The starting design is an antibody Fv modeled against a gamma-glutamylcyclotransferase family protein from Persephonella, with all three heavy CDRs and light CDR1 and CDR3 on the target. Every structure and binding outcome here is a prediction, with no experimental measurement behind it.

Target: MTDHLFVYGTLKRGYRLHHYLKNSRFVSEGFVKGYRMYLVSWYPAVVKGDGIVYGEVYKIDERTLKIIDRVEDEGSLYVREIENVETEKGIIPCYIYIYRGKVEGLKEIKSGRF

Starting Fv: VH: QVQLVQSGAEVKKPGSSVKVSCKASGGTFSDYPYSWVRQAPGQGLEWMGWIVPIVNVTNYAQKFQGRVIITADESSNTAYMELNSLKSEDTAVYYCAKEPDYDGASPSEQLGLGLGIWGQGTMVTVSS VL: DIVLTQTPLSLPVSLGDQASISCRSSQSLLDEFGLTFLHWYLQKPGQSPKLLIYKVSNRASGVPDRFSGSGSGTDFTLKISRVEAEDLGVYFCSQSDLGMIYTFGAGTKLELK

Structure prediction before any mutation:
């Protein structure tokens, strides 16, 4: 269990879904190792792999987490896990949404930055 | 809400190149895919490729690989399609298109919505 | 590669008729999440294509309820319960996937007898 969320896509500052984090505190930029990023339709997705994914860490409450679970289609297209995110403030255990589908035929975002 | 406005008609000679623009207004630009679809006179629709501007990632249909370059300029909210080594069979109307704007529903309800927003089309005529 | 085959290629009608257009895919369009990204477009003369139906049976915004889509797997149908003059044009079925790669059928021209 954690009260931090790592976001790597459209929930980031300046992206169209960021308003779901309006009441959440930005903590730091960060990255997670052991993931590769692909484009799934109109937004990015990560799967386990030999890459690095970059994003933002937010401190969230349980109400916000429930909303984000719905927005990320948790339990169907995505699953929520806990990973250690590396930040300038140290390692922070964060929720991360991981794509559950096959990535064959999807475009990889090799930079790990959306 | 989003509107796509394309550049005007062009007449080109075989072997030359054409670059068609697609300006987006009334919505977000950078984090959505923009597709290019063409239609030869009296023919069907043919998807050429897309770009996601924020990450500068492209995907091209195999038929056009090596001849098409799709780019974007975030500062002007404009996507571009350049087709090189033009042939007479490249005479077509070229469309930019995208899926509809996000409406606040869950992501699963917003996947695979089809191309709901289309530019007006750009006629490109290739003749000797 | 997925091939979409539309029948008929030309469909002459009188106003008020029911019309039915078939689209057959060379392979199943049911994905691993139980989704099917089969769409229908109408292109009226001199206009850009307009999305009518997405994901088999969902009407796009502003599309009248006389349009309906159905089907599963490889076989799909667009029906117009009572054809109106504004419905004339060319109908395309199309499929996509989570990679946003699009394939189109050859089109069905709906025209007056």

Numbering is sequential along each chain, and binder residues are marked heavy or light. Heavy CDR1 sits on target Y15, R16 and W42, while heavy CDR2 covers target L39, K107, I109 and F114. Heavy CDR3 lies against target W42, Y43 and L77, and the light loops reach target V40, S41 and the stretch from Y99 to K102. This is the first baseline, and edits carry forward only when they improve on the current one.

Trial 1 is heavy D31→Y/V57→I, which, per the model, probably impairs recognition severely. Heavy D31 has a salt bridge to target R16, and heavy V57 rests against target K107. The edits remove that charge and add bulk at both sites, but the variant has no reliable pose to show which matters.

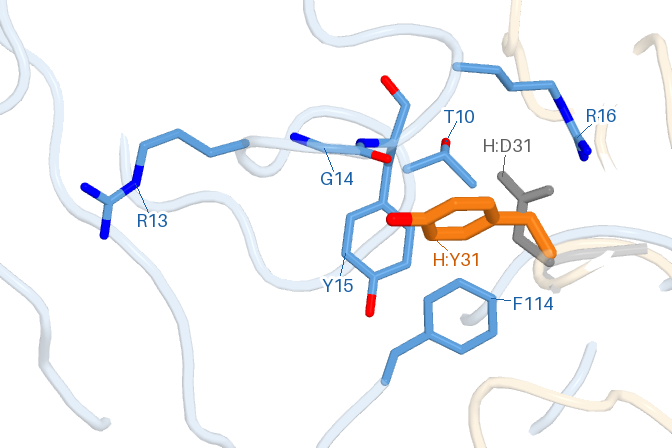
Heavy D31→Y overlaid on the baseline pose near target Y15, R16 and F114, with the old side chain gray, the new one orange and target residues blue. These views use one predicted model apiece and draw its polar contacts as dashes; the text goes by what most predictions agree on, which may be fewer bonds.

In trial 2, heavy P33→S/P107→R is predicted to weaken binding greatly. The prolines lie against target W42 and Y43, respectively. Replacing both may loosen the loops, though no dependable complex emerges to check this.

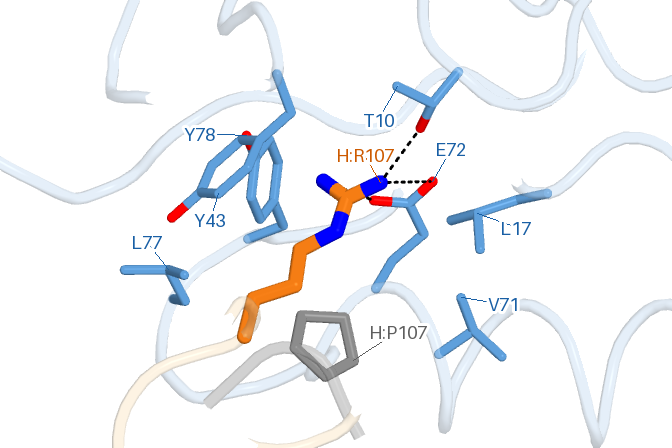
Heavy P107→R near target T10, Y43, V71 and E72.

Trial 3, heavy I54→V/V55→P/P107→N, gives a large loss in computed affinity. Heavy I54 and V55 together cover target Y15, I109 and F114. The new proline could distort that loop, while asparagine replaces the ring touching target Y43. Without a settled pose, the cause stays open.

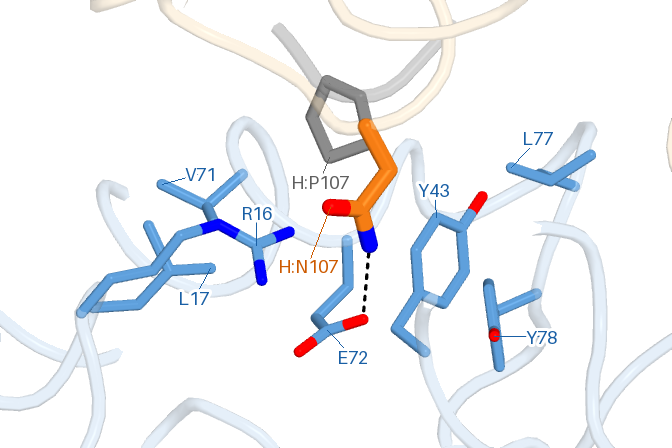
Heavy P107→N near target Y43, E72 and Y78.

When heavy I54→L/N59→A/S108→N is modeled in trial 4, the complex is strongly destabilized. Leucine reshapes the side chain facing target Y15 and F114, alanine shortens the one against target K107, and asparagine replaces a serine that only grazes target D73 and L77. The variant cannot be placed reliably, so contacts don't explain the drop.

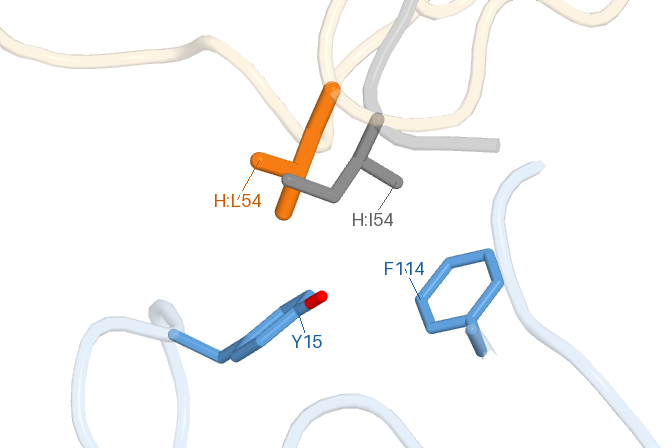
Heavy I54→L beside target Y15 and F114.

As a result of heavy I54→W/light L98→N in trial 5, much predicted affinity is lost. Tryptophan may crowd target Y15 and F114, and asparagine is a polar substitute for a leucine touching target V40. Both are guesses, since the binding mode is uncertain.

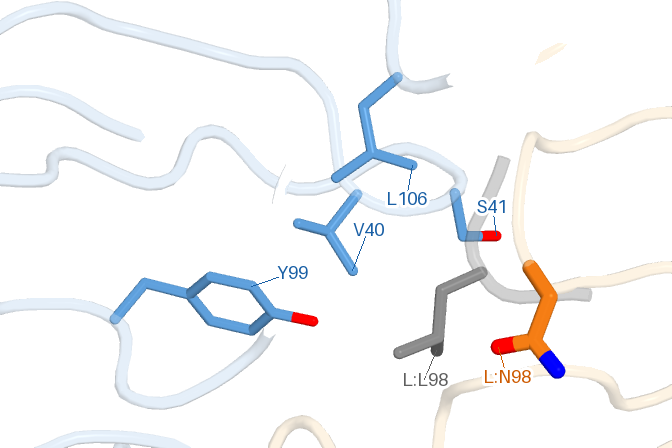
Light L98→N near target V40 and S41.

Per the model, trial 6, heavy T58→K/light L98→Y, probably impairs recognition badly. The original residues make backbone hydrogen bonds with target K107 and S41, respectively. The Fv now sits differently, with the lysine finding no lasting partner and the tyrosine against target R16 and W42. Perhaps the ring doesn't fit the leucine's site.

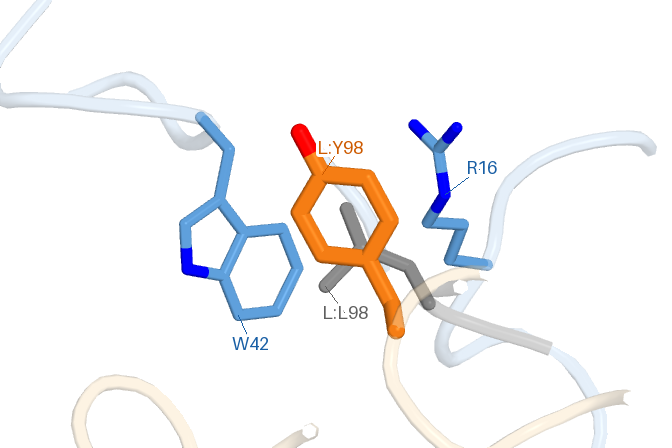
Light L98→Y by target R16 and W42, with the earlier binder overlaid on the variant's pose.

In trial 7, heavy P107→R/L111→E is predicted to weaken binding. The arginine gains a salt bridge to target E72 and hydrogen bonds to target T10 and the V71 backbone. The glutamate keeps leucine's contact with target Y43 but loses L77, and packing on target K107 and V40 thins elsewhere. Putting a carboxylate on a hydrophobic patch may cost more than the new bonds return.

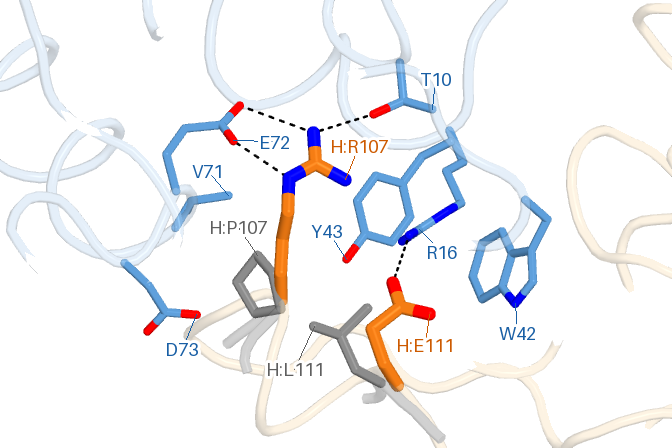
Heavy P107→R/L111→E with target T10, Y43, V71 and E72.

Trial 8, heavy N59→D/S108→Y, shows essentially no change in computed affinity. Aspartate adds a salt bridge to the existing contact with target K107, and tyrosine packs against target D73 and L77, which serine only brushed. The extra contacts bring no evident net benefit, and the starting design remains the baseline.

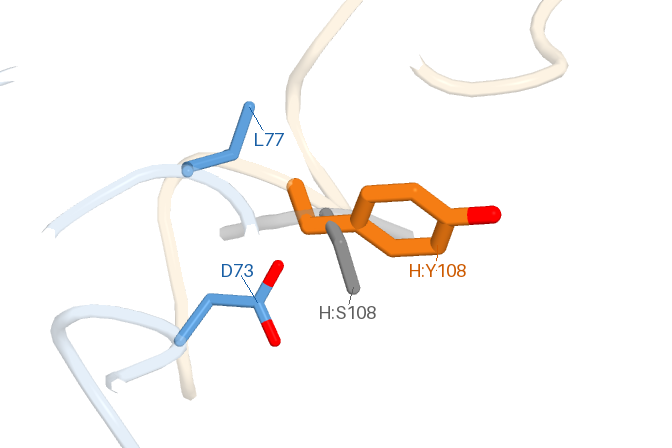
Heavy S108→Y beside target D73 and L77.

When heavy D31→Y/N59→D is modeled in trial 9, the complex is stabilized, making this the new baseline. Heavy Y31 gives up the salt bridge to target R16, but hydrogen-bonds to its backbone and packs against target Y15, R16, W42 and F114. Heavy D59 again pairs with target K107, and heavy CDR3 gains hydrogen bonds to target R16 and D73. Neither edit is tested alone, but the tyrosine's acceptance here casts suspicion on heavy V57→I in trial 1.

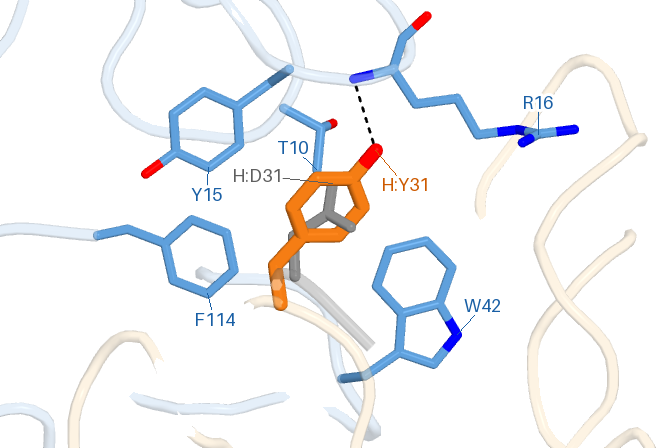
Heavy D31→Y among target Y15, R16, W42 and F114.

As a result of heavy Y32→N/A105→F in trial 10, predicted affinity is lost. Heavy position 32 trades packing on target W42 for a hydrogen bond to R16. The phenylalanine reaches target Y20 and R70, whereas alanine just skimmed V71. Possibly the lost aromatic contact outweighs both additions.

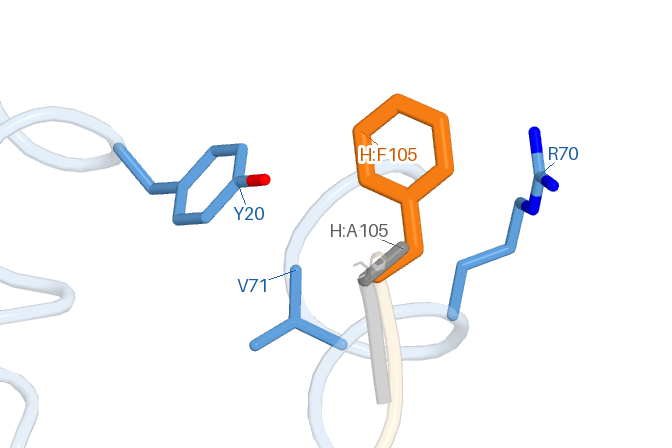
Heavy A105→F near target Y20, R70 and V71.

Per the model, trial 11, heavy I54→N/heavy G104→S/light F33→H, probably enhances recognition, and all three edits join the baseline. Light H33 loses phenylalanine's contacts with target S76 and G101, but keeps L77 and Y99 and hydrogen-bonds to the latter. A polar ring may suit that spot. Heavy N54 largely withdraws from target Y15 and F114, heavy S104 only just reaches target R16, and two hydrogen bonds to target D73 disappear. The histidine is a plausible contributor, though nothing isolates it.

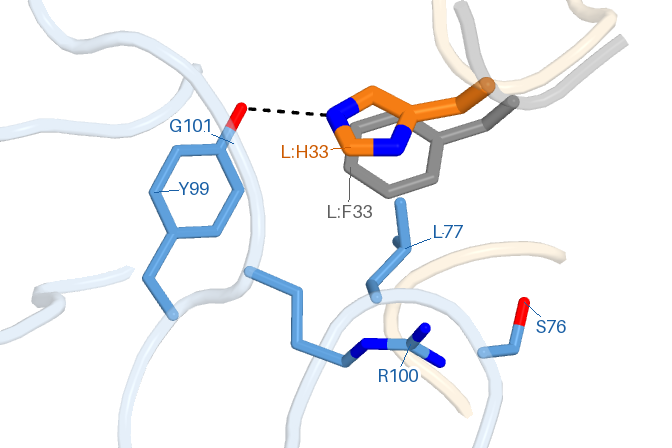
Light F33→H with target S76, L77, Y99 and G101.

In trial 12, heavy P107→R/S108→R is predicted to strengthen binding, and becomes the baseline. Proline offered only packing. Heavy R107 still lies against target Y43, E72 and Y78, but adds a salt bridge to E72, a hydrogen bond to T10 and backbone hydrogen bonds with Y43 and V71. Heavy R108 swaps serine's hydrogen bond to target D73 for packing on D73 and L77. Heavy R107 made similar contacts in trial 7, which suggests the glutamate was the liability there, although the backgrounds differ.

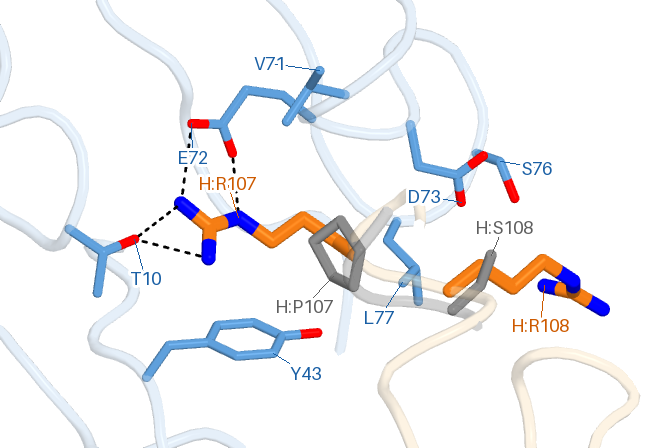
Heavy P107→R/S108→R with target T10, Y43, E72, D73 and L77.

Trial 13, heavy Y32→F/V55→I/L111→E, gives a large loss in computed affinity. Without its hydroxyl, heavy position 32 no longer hydrogen-bonds to target R16. Isoleucine adds target L39 to its contacts, while heavy V57 loses it. Glutamate replaces leucine's packing on target Y43 and L77 with a hydrogen bond to Y43, again hinting that this patch prefers a nonpolar partner.

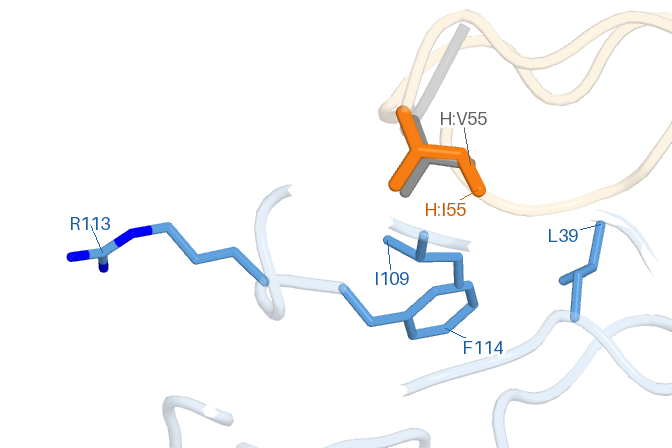
Heavy V55→I near target L39, I109 and F114.

When heavy Y102→R/R108→Y is modeled in trial 14, stability is about the same, so the baseline stays. Heavy position 102 keeps its backbone hydrogen bond to target R16, which needn't depend on the side chain. Heavy position 108 exchanges packing on target D73 and L77 for a backbone hydrogen bond to D73. Both sites look tolerant.

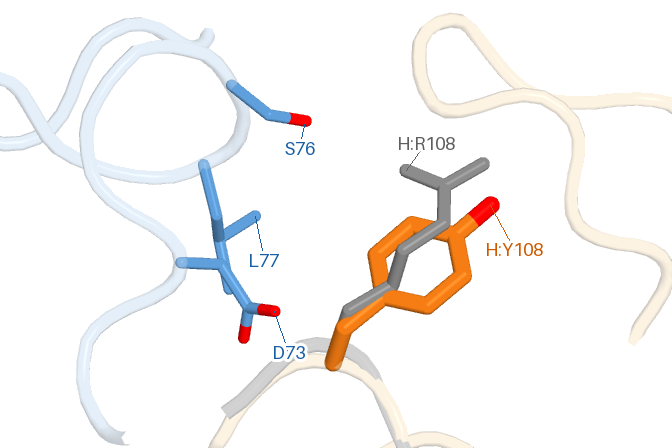
Heavy R108→Y near target D73, S76 and L77.

As a result of heavy D101→Q/R107→Y in trial 15, predicted affinity is neither clearly gained nor lost, and neither edit is kept. Salt bridges to target R16 and E72 both go, as does the hydrogen bond to T10. The tyrosine retains packing on target Y43 and Y78 and the backbone bond to V71, while heavy R108 picks up a salt bridge to target D73, which may compensate.

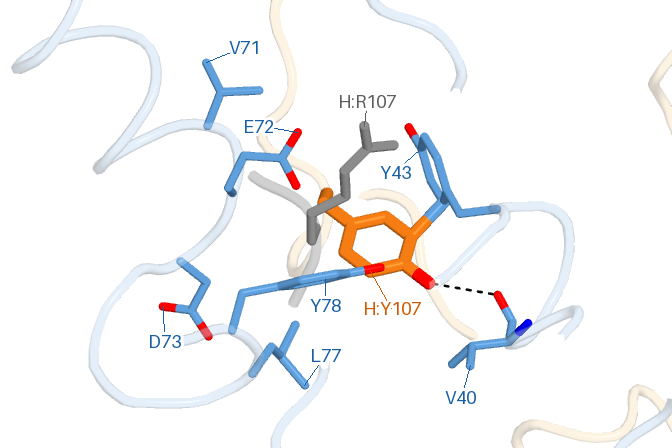
Heavy R107→Y with target Y43, V71, E72 and Y78.

Per the model, trial 16, heavy D101→Y/heavy R108→K/light M100→Y, probably impairs recognition severely. Rings replace both the aspartate paired with target R16 and the flexible methionine against target S41 and W42, while lysine preserves the charge near target D73. Crowding is plausible, but there is no trustworthy pose to confirm it.

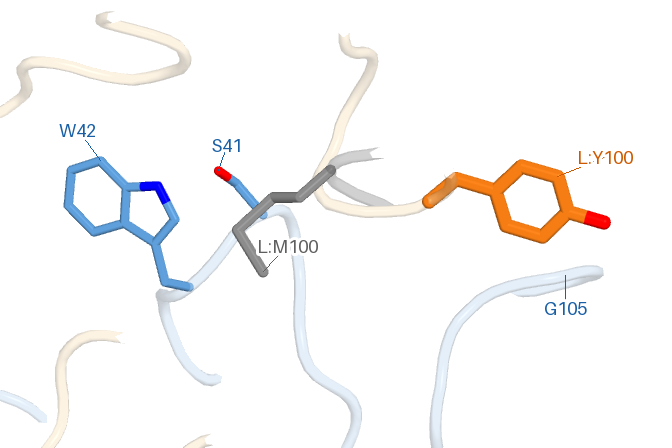
Light M100→Y near target S41 and W42.

In trial 17, heavy Y31→G/T58→Q/R108→G is predicted to weaken binding. The glycines surrender most of the packing on target Y15, W42 and F114 and on target D73 and L77. Glutamine loses threonine's backbone hydrogen bond to target K107, and bonds to target R16 and T10 also vanish. The large side chains may have been steadying their neighbors too.

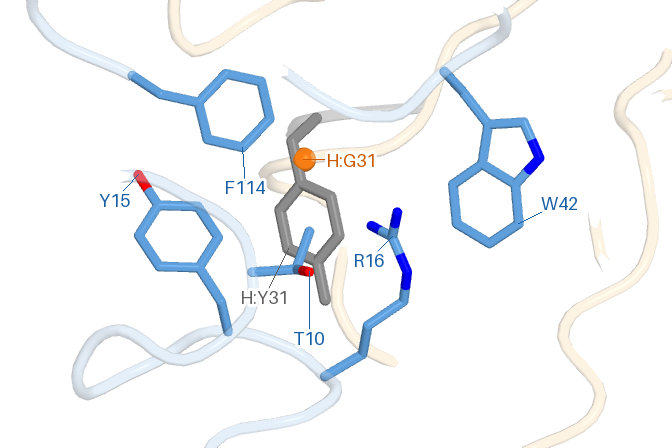
Heavy Y31→G among target T10, Y15, R16, W42 and F114.

The best design overall comes from trial 12 and is predicted to bind far better than the start, with a confidently modeled interface. It carries heavy D31→Y/I54→N/N59→D/G104→S/P107→R/S108→R and light F33→H.

Final Fv: VH: QVQLVQSGAEVKKPGSSVKVSCKASGGTFSYYPYSWVRQAPGQGLEWMGWIVPNVNVTDYAQKFQGRVIITADESSNTAYMELNSLKSEDTAVYYCAKEPDYDSASRREQLGLGLGIWGQGTMVTVSS VL: DIVLTQTPLSLPVSLGDQASISCRSSQSLLDEHGLTFLHWYLQKPGQSPKLLIYKVSNRASGVPDRFSGSGSGTDFTLKISRVEAEDLGVYFCSQSDLGMIYTFGAGTKLELK

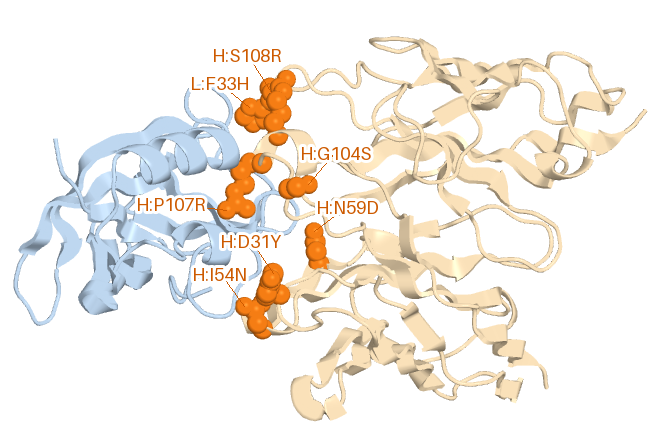
The final complex, with the target pale blue, the binder pale orange and side chains that differ from the start as orange spheres.

For this target, the predictions favor broad packing reinforced by polar bonds. That means tyrosines at heavy 31 and 32 around target R16 and W42, an acid at heavy 59 facing target K107, and a polar ring at light 33 beside target Y99. Heavy 107 suits a large side chain against target Y43 and Y78, either arginine or apparently tyrosine, and heavy 111 suits leucine against target Y43 and L77. Heavy W50 and V52 cover target L39 but are untested, while heavy 102 and 108 allow some variety.

Because the edits come in groups, the cautions are tentative. The predictions argue against an acid at heavy 111, stripping heavy 31 and 108 to glycine, and disturbing heavy P33, V55, V57 and T58 or light L98 and M100. Extra contacts alone are no guarantee of better predicted binding.